# Designing an antibody against a LytTR-type domain

The target is an HTH LytTR-type domain-containing protein from Sporanaerobium hydrogeniformans, possibly represented here by a single domain. Its site spans helices, strands and loops, mixing aromatic side chains with lysine and arginines.

Target sequence: MTTKNKQLQVAVSRILYADYQDRCVCIHLKDCTVPVSGSFATLCGLLGPYPQFQPCFKGVLVNLKEVRELGGDSLVLKNGERLPVSRRLQRQVQQQRLSLAEGSLRGEWL

Starting antibody Fv: VH: DVQLQESGPSLVKPSQTLSLTCSVTGDSIRSDEWSWIRKFPGNRLEYMGFVLSREFTFYNPSLKSRISITRDTSKNQYYLDLNSVTTEDTATYYCANVDDYYWGQGTLVTVSA VL: DIVLTQSPATLSVTPGNSVSLSCRASQSVSNELHWYQQKSHESPRLLIKYATTLQSGIPSRFSGSGSGTDFTLSINSVETEDFGMYFCQQDYSQLPTFGGGTKLEIK

Predicted starting complex, target first:
Amino acid sequence: MTTKNKQLQVAVSRILYADYQDRCVCIHLKDCTVPVSGSFATLCGLLGPYPQFQPCFKGVLVNLKEVRELGGDSLVLKNGERLPVSRRLQRQVQQQRLSLAEGSLRGEWL
Amino acid sequence: DVQLQESGPSLVKPSQTLSLTCSVTGDSIRSDEWSWIRKFPGNRLEYMGFVLSREFTFYNPSLKSRISITRDTSKNQYYLDLNSVTTEDTATYYCANVDDYYWGQGTLVTVSA
Amino acid sequence: DIVLTQSPATLSVTPGNSVSLSCRASQSVSNELHWYQQKSHESPRLLIKYATTLQSGIPSRFSGSGSGTDFTLSINSVETEDFGMYFCQQDYSQLPTFGGGTKLEIK
């Protein structure tokens, strides 16, 4: 609840997803993409206190609050962008998304 | 019991395109990652890329300008095309689903004049 | 790219002795590190997944340990059927990578 934590929470709400491909660790915001220094593991650790961030694919960490639809092997973000979802992670992603949404959407989202 | 089988030429000339097919039986390729991996002489393994669906492919950056991985779900096959090959592309090529740990037998492709 | 460095490159052992093979990652891969065996003229065979989990059908003399950047494959009481190449592989990033391998050979 410090001022540093509030600034991080505001920046966090702008994050759609983070990924690691083409030797780039990148944060994808609603309006731009920002490359970051450091490892993907460090970024995932920094975002760990925020339950909306969930691995969905190798090298991909998604903000579940920004997911519009969750399918079997992909998801659609509220901005229309599509991300892959691995079979291994699909159940965890689904369970965490339902937890965040209080379960009211469980019958409509598949 | 999922089985993967590579097929294609064993000899390709420099500057040509190397084209391989992976035939999958025992599971559908509509979901999951379907990969190509190669082993060079000297036992070095290189992950080449995968296809998950029409919209999602990944290519190793070292190959990105030369590689294409596609699939045909009606035939339950996926494909590798590697353009502009050189002798450095001589390797054993494997199709694989690494998330479920299935590998084909591998096929040796030699690039030689 | 996440570089996996395996050591030693070659390990000579008398059957019945125990060995440990090292894999070091250039950055943390959490527990997303897997071990494969490849004998001559065969496809890679998964031994250990997620650093420590023994794959079904693999003898219990194989075990894995480590997390983050430092990983070890251990073989208790090496048998003659165990010699060949051993590779670590990570899939924490979208580009999976392999170590350079350790050749296990009979002394």

All structures and binding effects here come from computation, not laboratory measurement. Numbering runs sequentially along each chain. Antibody residues are marked VH or VL, and unmarked residues belong to the target. Each round makes a replacement in the running best and is compared with it.

## Round 1

VL Pro96, in CDR-L3, only grazes Lys58. What follows from changing proline 96 to aspartate?

The variant ranks far worse and is dropped. No reliable binding pose emerges. Although aspartate could pair with lysine, proline's rigid ring may be needed to shape this loop.

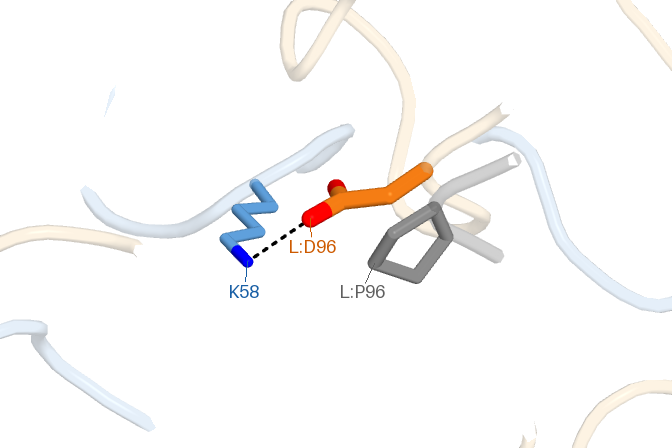
VL proline 96 to aspartate near Lys58, with the old side chain gray, the new one orange and target residues blue. Dashes in these pictures mark polar contacts in a single prediction; the text goes by what most predictions agree on, which may be fewer bonds.

## Round 2

VH Leu52, in CDR-H2, rests against Pro84. How does leucine 52 to phenylalanine fare?

It is expected to help and becomes the running best. The ring keeps Pro84 and reaches Phe57, Asp73 and Ser86, while VH Ser31 gains a hydrogen bond to Asp73. A broader, flatter side chain probably covers this surface more fully.

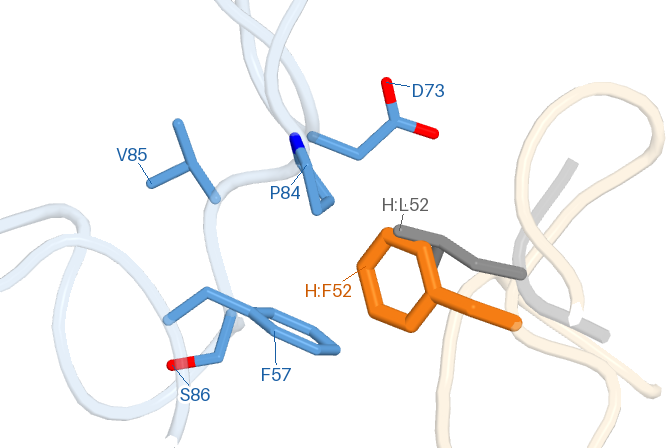
VH leucine 52 to phenylalanine, with Phe57, Asp73, Pro84, Val85 and Ser86.

## Round 3

VH Asp100, in CDR-H3, forms a salt bridge with Arg87. What does aspartate 100 to glutamate do?

It is expected to reduce affinity and is discarded. Glutamate finds no stable contact, although VH Asp27 now pairs with Arg87. The charge is unchanged, so the extra length probably misplaces the carboxylate.

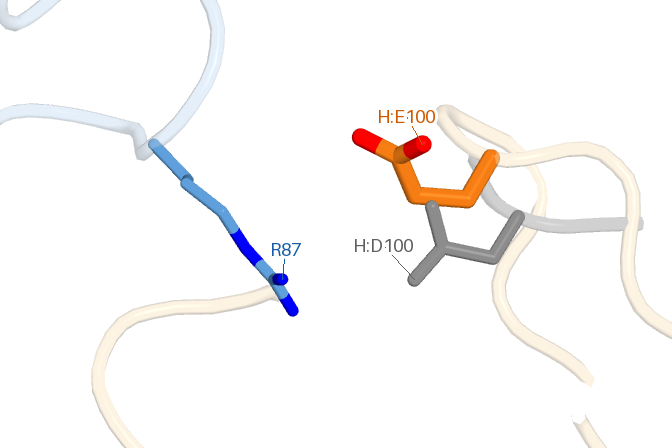
VH aspartate 100 to glutamate, with Arg87.

## Round 4

VL Ser93, in CDR-L3, lies against Tyr20. What is the effect of serine 93 to valine?

This replacement is expected to enhance affinity greatly and joins the running best. Valine touches Phe40 and Gly59 as well as Tyr20. Its compact, nonpolar branches likely suit this aromatic-lined space better than a hydroxyl does.

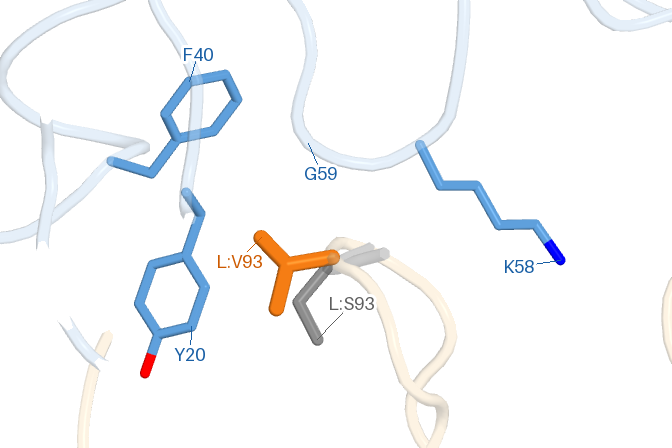
VL serine 93 to valine, with Tyr20, Phe40, Lys58 and Gly59.

## Round 5

VH Phe50, in CDR-H2, sits against Phe57. How does phenylalanine 50 to tyrosine compare?

It ranks about the same and is not kept. Tyrosine preserves the Phe57 contact, and its hydroxyl finds no target partner, so the shared ring appears to do the work.

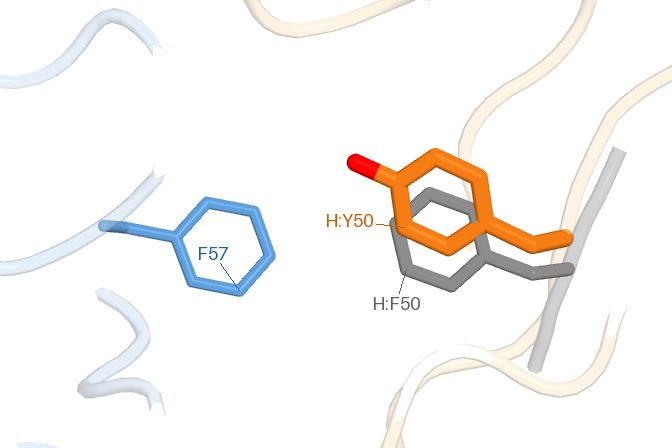
VH phenylalanine 50 to tyrosine, with Phe57.

## Round 6

VL Val93 contacts Tyr20, Phe40 and Gly59. What happens with valine 93 to phenylalanine?

The change is expected to hurt, so valine stays. Phenylalanine keeps Tyr20 and Phe40 but loses Gly59, and neighboring VL Gln94 leaves Lys58. The ring may be too bulky for the loop to settle as closely.

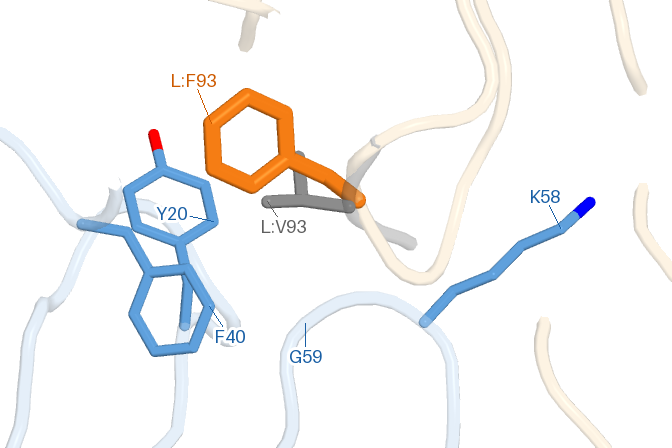
VL valine 93 to phenylalanine, with Tyr20, Phe40, Lys58 and Gly59.

## Round 7

VL Tyr92, in CDR-L3, leans on Phe40 and Ala41, and its backbone hydrogen-bonds to that of Gly59. Where does tyrosine 92 to leucine rank?

It comes out roughly level, and tyrosine remains. Leucine makes the same contacts, suggesting that this helical patch accepts nonpolar bulk without requiring a ring.

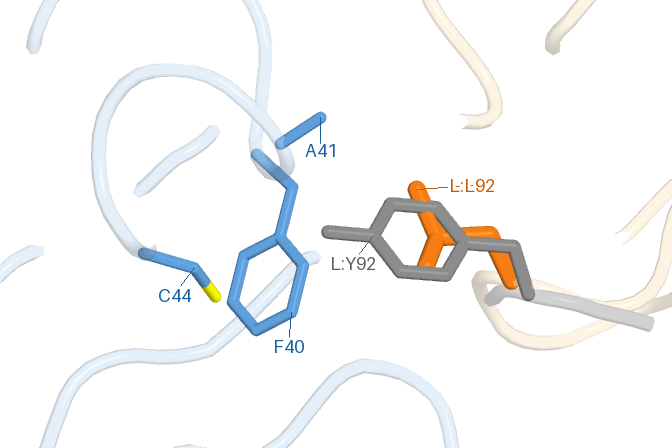
VL tyrosine 92 to leucine, with Phe40, Ala41 and Cys44.

## Round 8

In the running best, VH Asp99 of CDR-H3 has a salt bridge to Lys58. What comes of aspartate 99 to glycine?

Little change in affinity is expected, and the replacement is set aside. Glycine makes no lasting contact, and VH Glu33 also loses its bridge to Lys58. VL Asp91 gains a backbone hydrogen bond with that lysine, which may compensate.

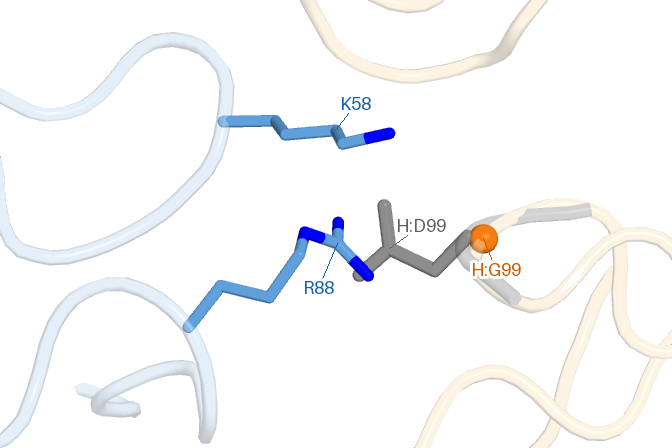
VH aspartate 99 to glycine, with Lys58 and Arg88.

## Round 9

VH Phe58, in CDR-H2, also touches Phe57. What does phenylalanine 58 to tyrosine bring?

The ranking hardly moves, so phenylalanine stays. Tyrosine retains Phe57 and adds a contact with Gln21, which apparently contributes little.

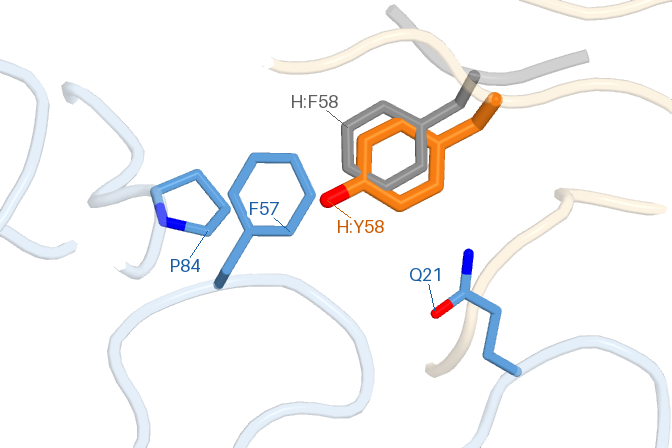
VH phenylalanine 58 to tyrosine, with Gln21, Phe57 and Pro84.

## Round 10

VL Asp91, in CDR-L3, lies against Lys58 and forms a salt bridge with it. How does aspartate 91 to proline turn out?

It is expected to hurt badly and is rejected. Proline merely brushes Lys58, VH Glu33 loses its bridge there too, and VH Ser31 shifts from Asp73 to Arg87. Either the lost charge or proline's constraint on the backbone could be responsible.

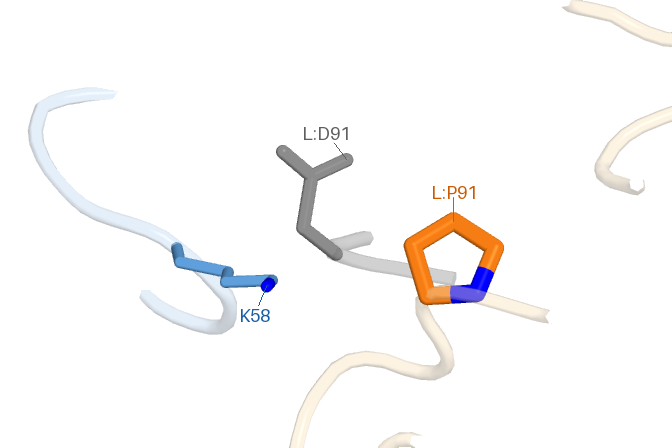
VL aspartate 91 to proline, with Lys58.

## Round 11

VL Tyr92 still meets Phe40 and Ala41, with its backbone bonded to Gly59. What about tyrosine 92 to phenylalanine?

It is expected to make no real difference and is not adopted. The contacts all persist. As with leucine, the hydroxyl seems dispensable.

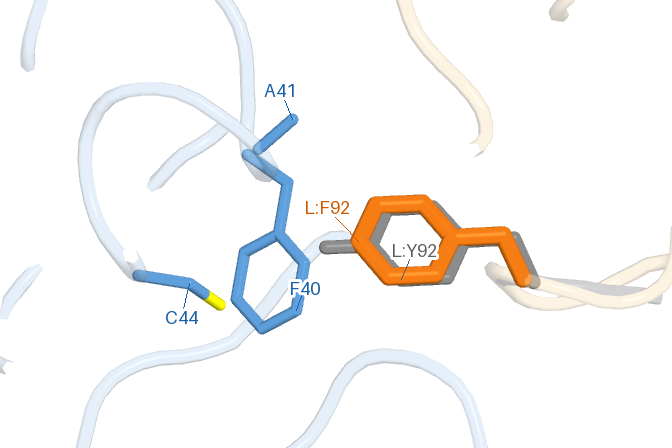
VL tyrosine 92 to phenylalanine, with Phe40, Ala41 and Cys44.

## Round 12

VH Glu33, in CDR-H1, presses against Lys58 and pairs with its charge. What results from glutamate 33 to tyrosine?

The two designs rank about equally, and glutamate is retained. Tyrosine gives up the salt bridge but touches Phe57, Lys58 and Ser86. Wider packing plausibly offsets the lost charge, especially with other acids still beside the lysine.

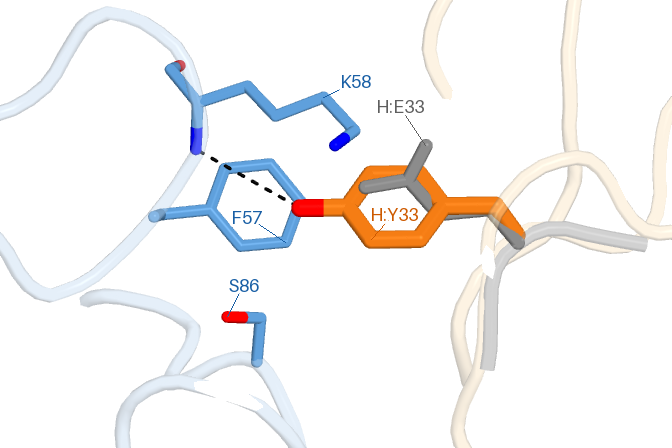
VH glutamate 33 to tyrosine, with Phe57, Lys58 and Ser86.

## Round 13

VL Val93 sits among Tyr20, Phe40 and Gly59. How does the design respond to valine 93 to tryptophan?

A large reduction in affinity is expected, and valine stays. The complex has no dependable predicted arrangement. Together with the phenylalanine result, this suggests too little room for large rings.

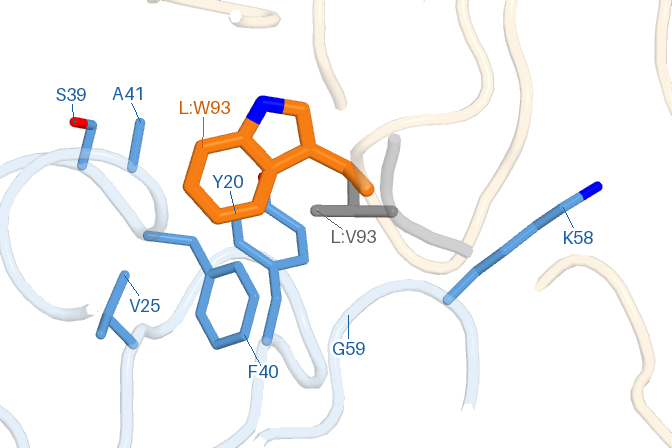
VL valine 93 to tryptophan, overlaid on the earlier design's pose, with Tyr20, Phe40, Gly59 and nearby target residues.

## Round 14

VL Tyr50, in CDR-L2, now makes only glancing contact with Arg88. What does tyrosine 50 to threonine change?

Predicted affinity is essentially unaltered, and the running best stands. Threonine has no consistent contact with the target, but there was probably little to lose here.

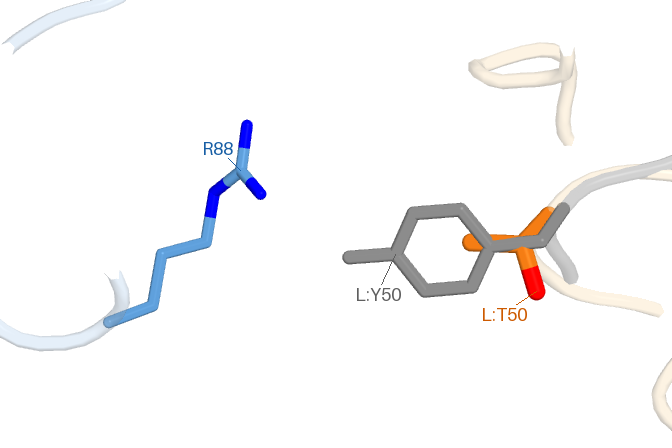
VL tyrosine 50 to threonine, with Arg88.

## Round 15

VL Val93 remains in contact with Tyr20, Phe40 and Gly59. Where does valine 93 to glycine leave the design?

It ranks far worse and is discarded. Glycine only skims Tyr20 and Lys58, and VL Tyr92 loses its backbone bond to Gly59. Removing the side chain likely empties the space valine fills and loosens the loop.

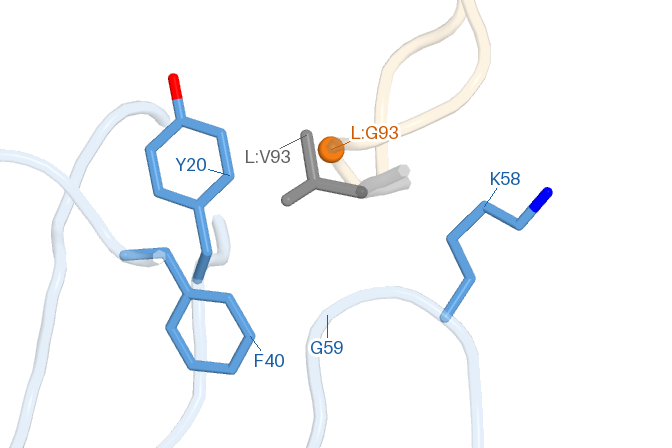
VL valine 93 to glycine, with Tyr20, Phe40, Lys58 and Gly59.

## Round 16

VL Ser28, in CDR-L1, scarcely reaches Ala41. What is the outcome of serine 28 to phenylalanine?

It is expected neither to help nor to hurt, and serine remains. The ring settles on Ala41, but the backbone bond between VL Tyr92 and Gly59 disappears. The gain and loss may cancel.

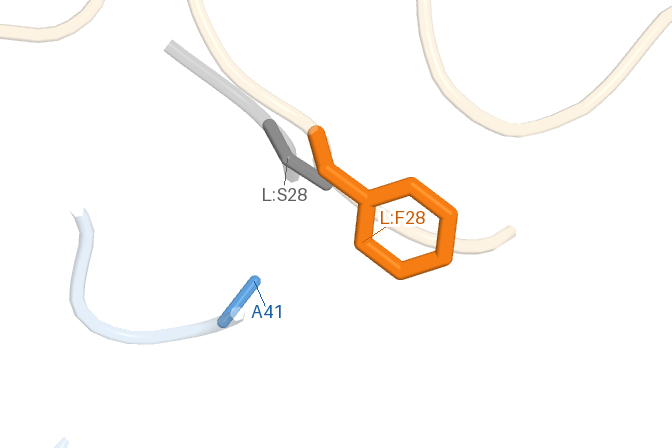
VL serine 28 to phenylalanine, with Ala41.

## Round 17

VH Phe56, in CDR-H2, lies across Arg82, Leu83 and Pro84. How does phenylalanine 56 to isoleucine perform?

It ranks worse and is not carried forward. Isoleucine keeps only a faint contact with Pro84, and VH Glu55 stops packing against Arg82. This stretch of strand seems to need a ring's reach and flat face.

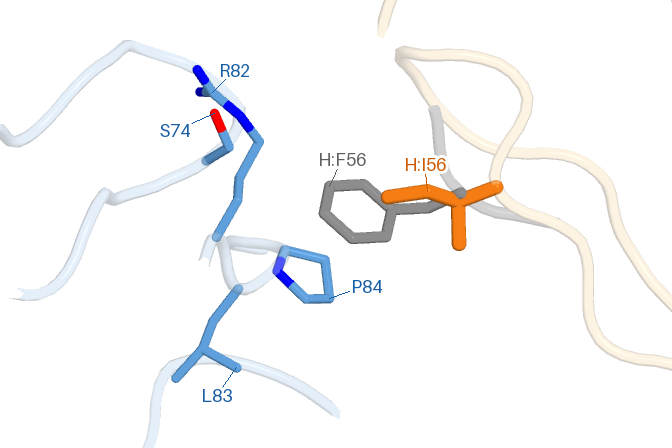
VH phenylalanine 56 to isoleucine, with Ser74, Arg82, Leu83 and Pro84.

## The best design

The best design carries VH leucine 52 to phenylalanine and VL serine 93 to valine. It ranks far better than the start, and its interface is predicted with confidence.

Final sequence: VH: DVQLQESGPSLVKPSQTLSLTCSVTGDSIRSDEWSWIRKFPGNRLEYMGFVFSREFTFYNPSLKSRISITRDTSKNQYYLDLNSVTTEDTATYYCANVDDYYWGQGTLVTVSA VL: DIVLTQSPATLSVTPGNSVSLSCRASQSVSNELHWYQQKSHESPRLLIKYATTLQSGIPSRFSGSGSGTDFTLSINSVETEDFGMYFCQQDYVQLPTFGGGTKLEIK

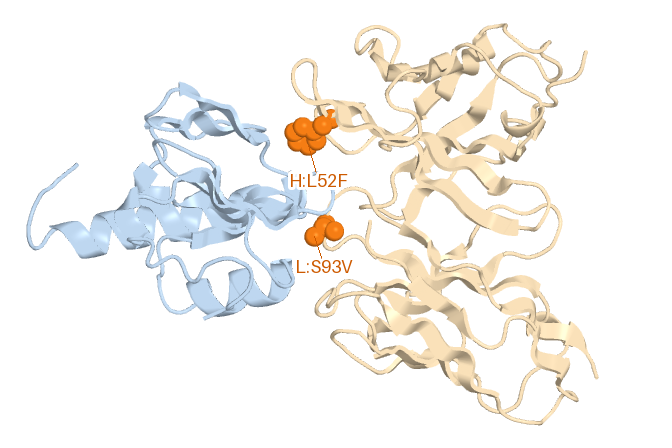
The whole final complex, with the target pale blue, the antibody pale orange and side chains that differ from the start as orange spheres.

## What this target wants

The predictions favor a compact, nonpolar side chain at VL 93, against Tyr20, Phe40 and Gly59. Valine ranks above serine, while glycine, phenylalanine and tryptophan all fall below valine. Around Pro84, they favor rings, with phenylalanine preferred to leucine at VH 52 and to isoleucine at VH 56.

Acids meet the site's positive charges in the model. The predictions favor keeping aspartate at VH 100 for Arg87 and at VL 91 for Lys58, whereas the acid at VH 33 or VH 99 can be replaced singly. The bridges from VH Asp32 to Arg87, VH Glu55 to Arg82 and VL Glu32 to Arg88 persist but are untested.

VL 92 accepts tyrosine, phenylalanine or leucine, and VH 50 and VH 58 accept phenylalanine or tyrosine. The peripheral replacements at VL 28 and VL 50 offer no predicted gain. The predictions argue against lengthening the acid at VH 100, overfilling or emptying VL 93, putting proline at VL 91, and exchanging VL Pro96 for aspartate.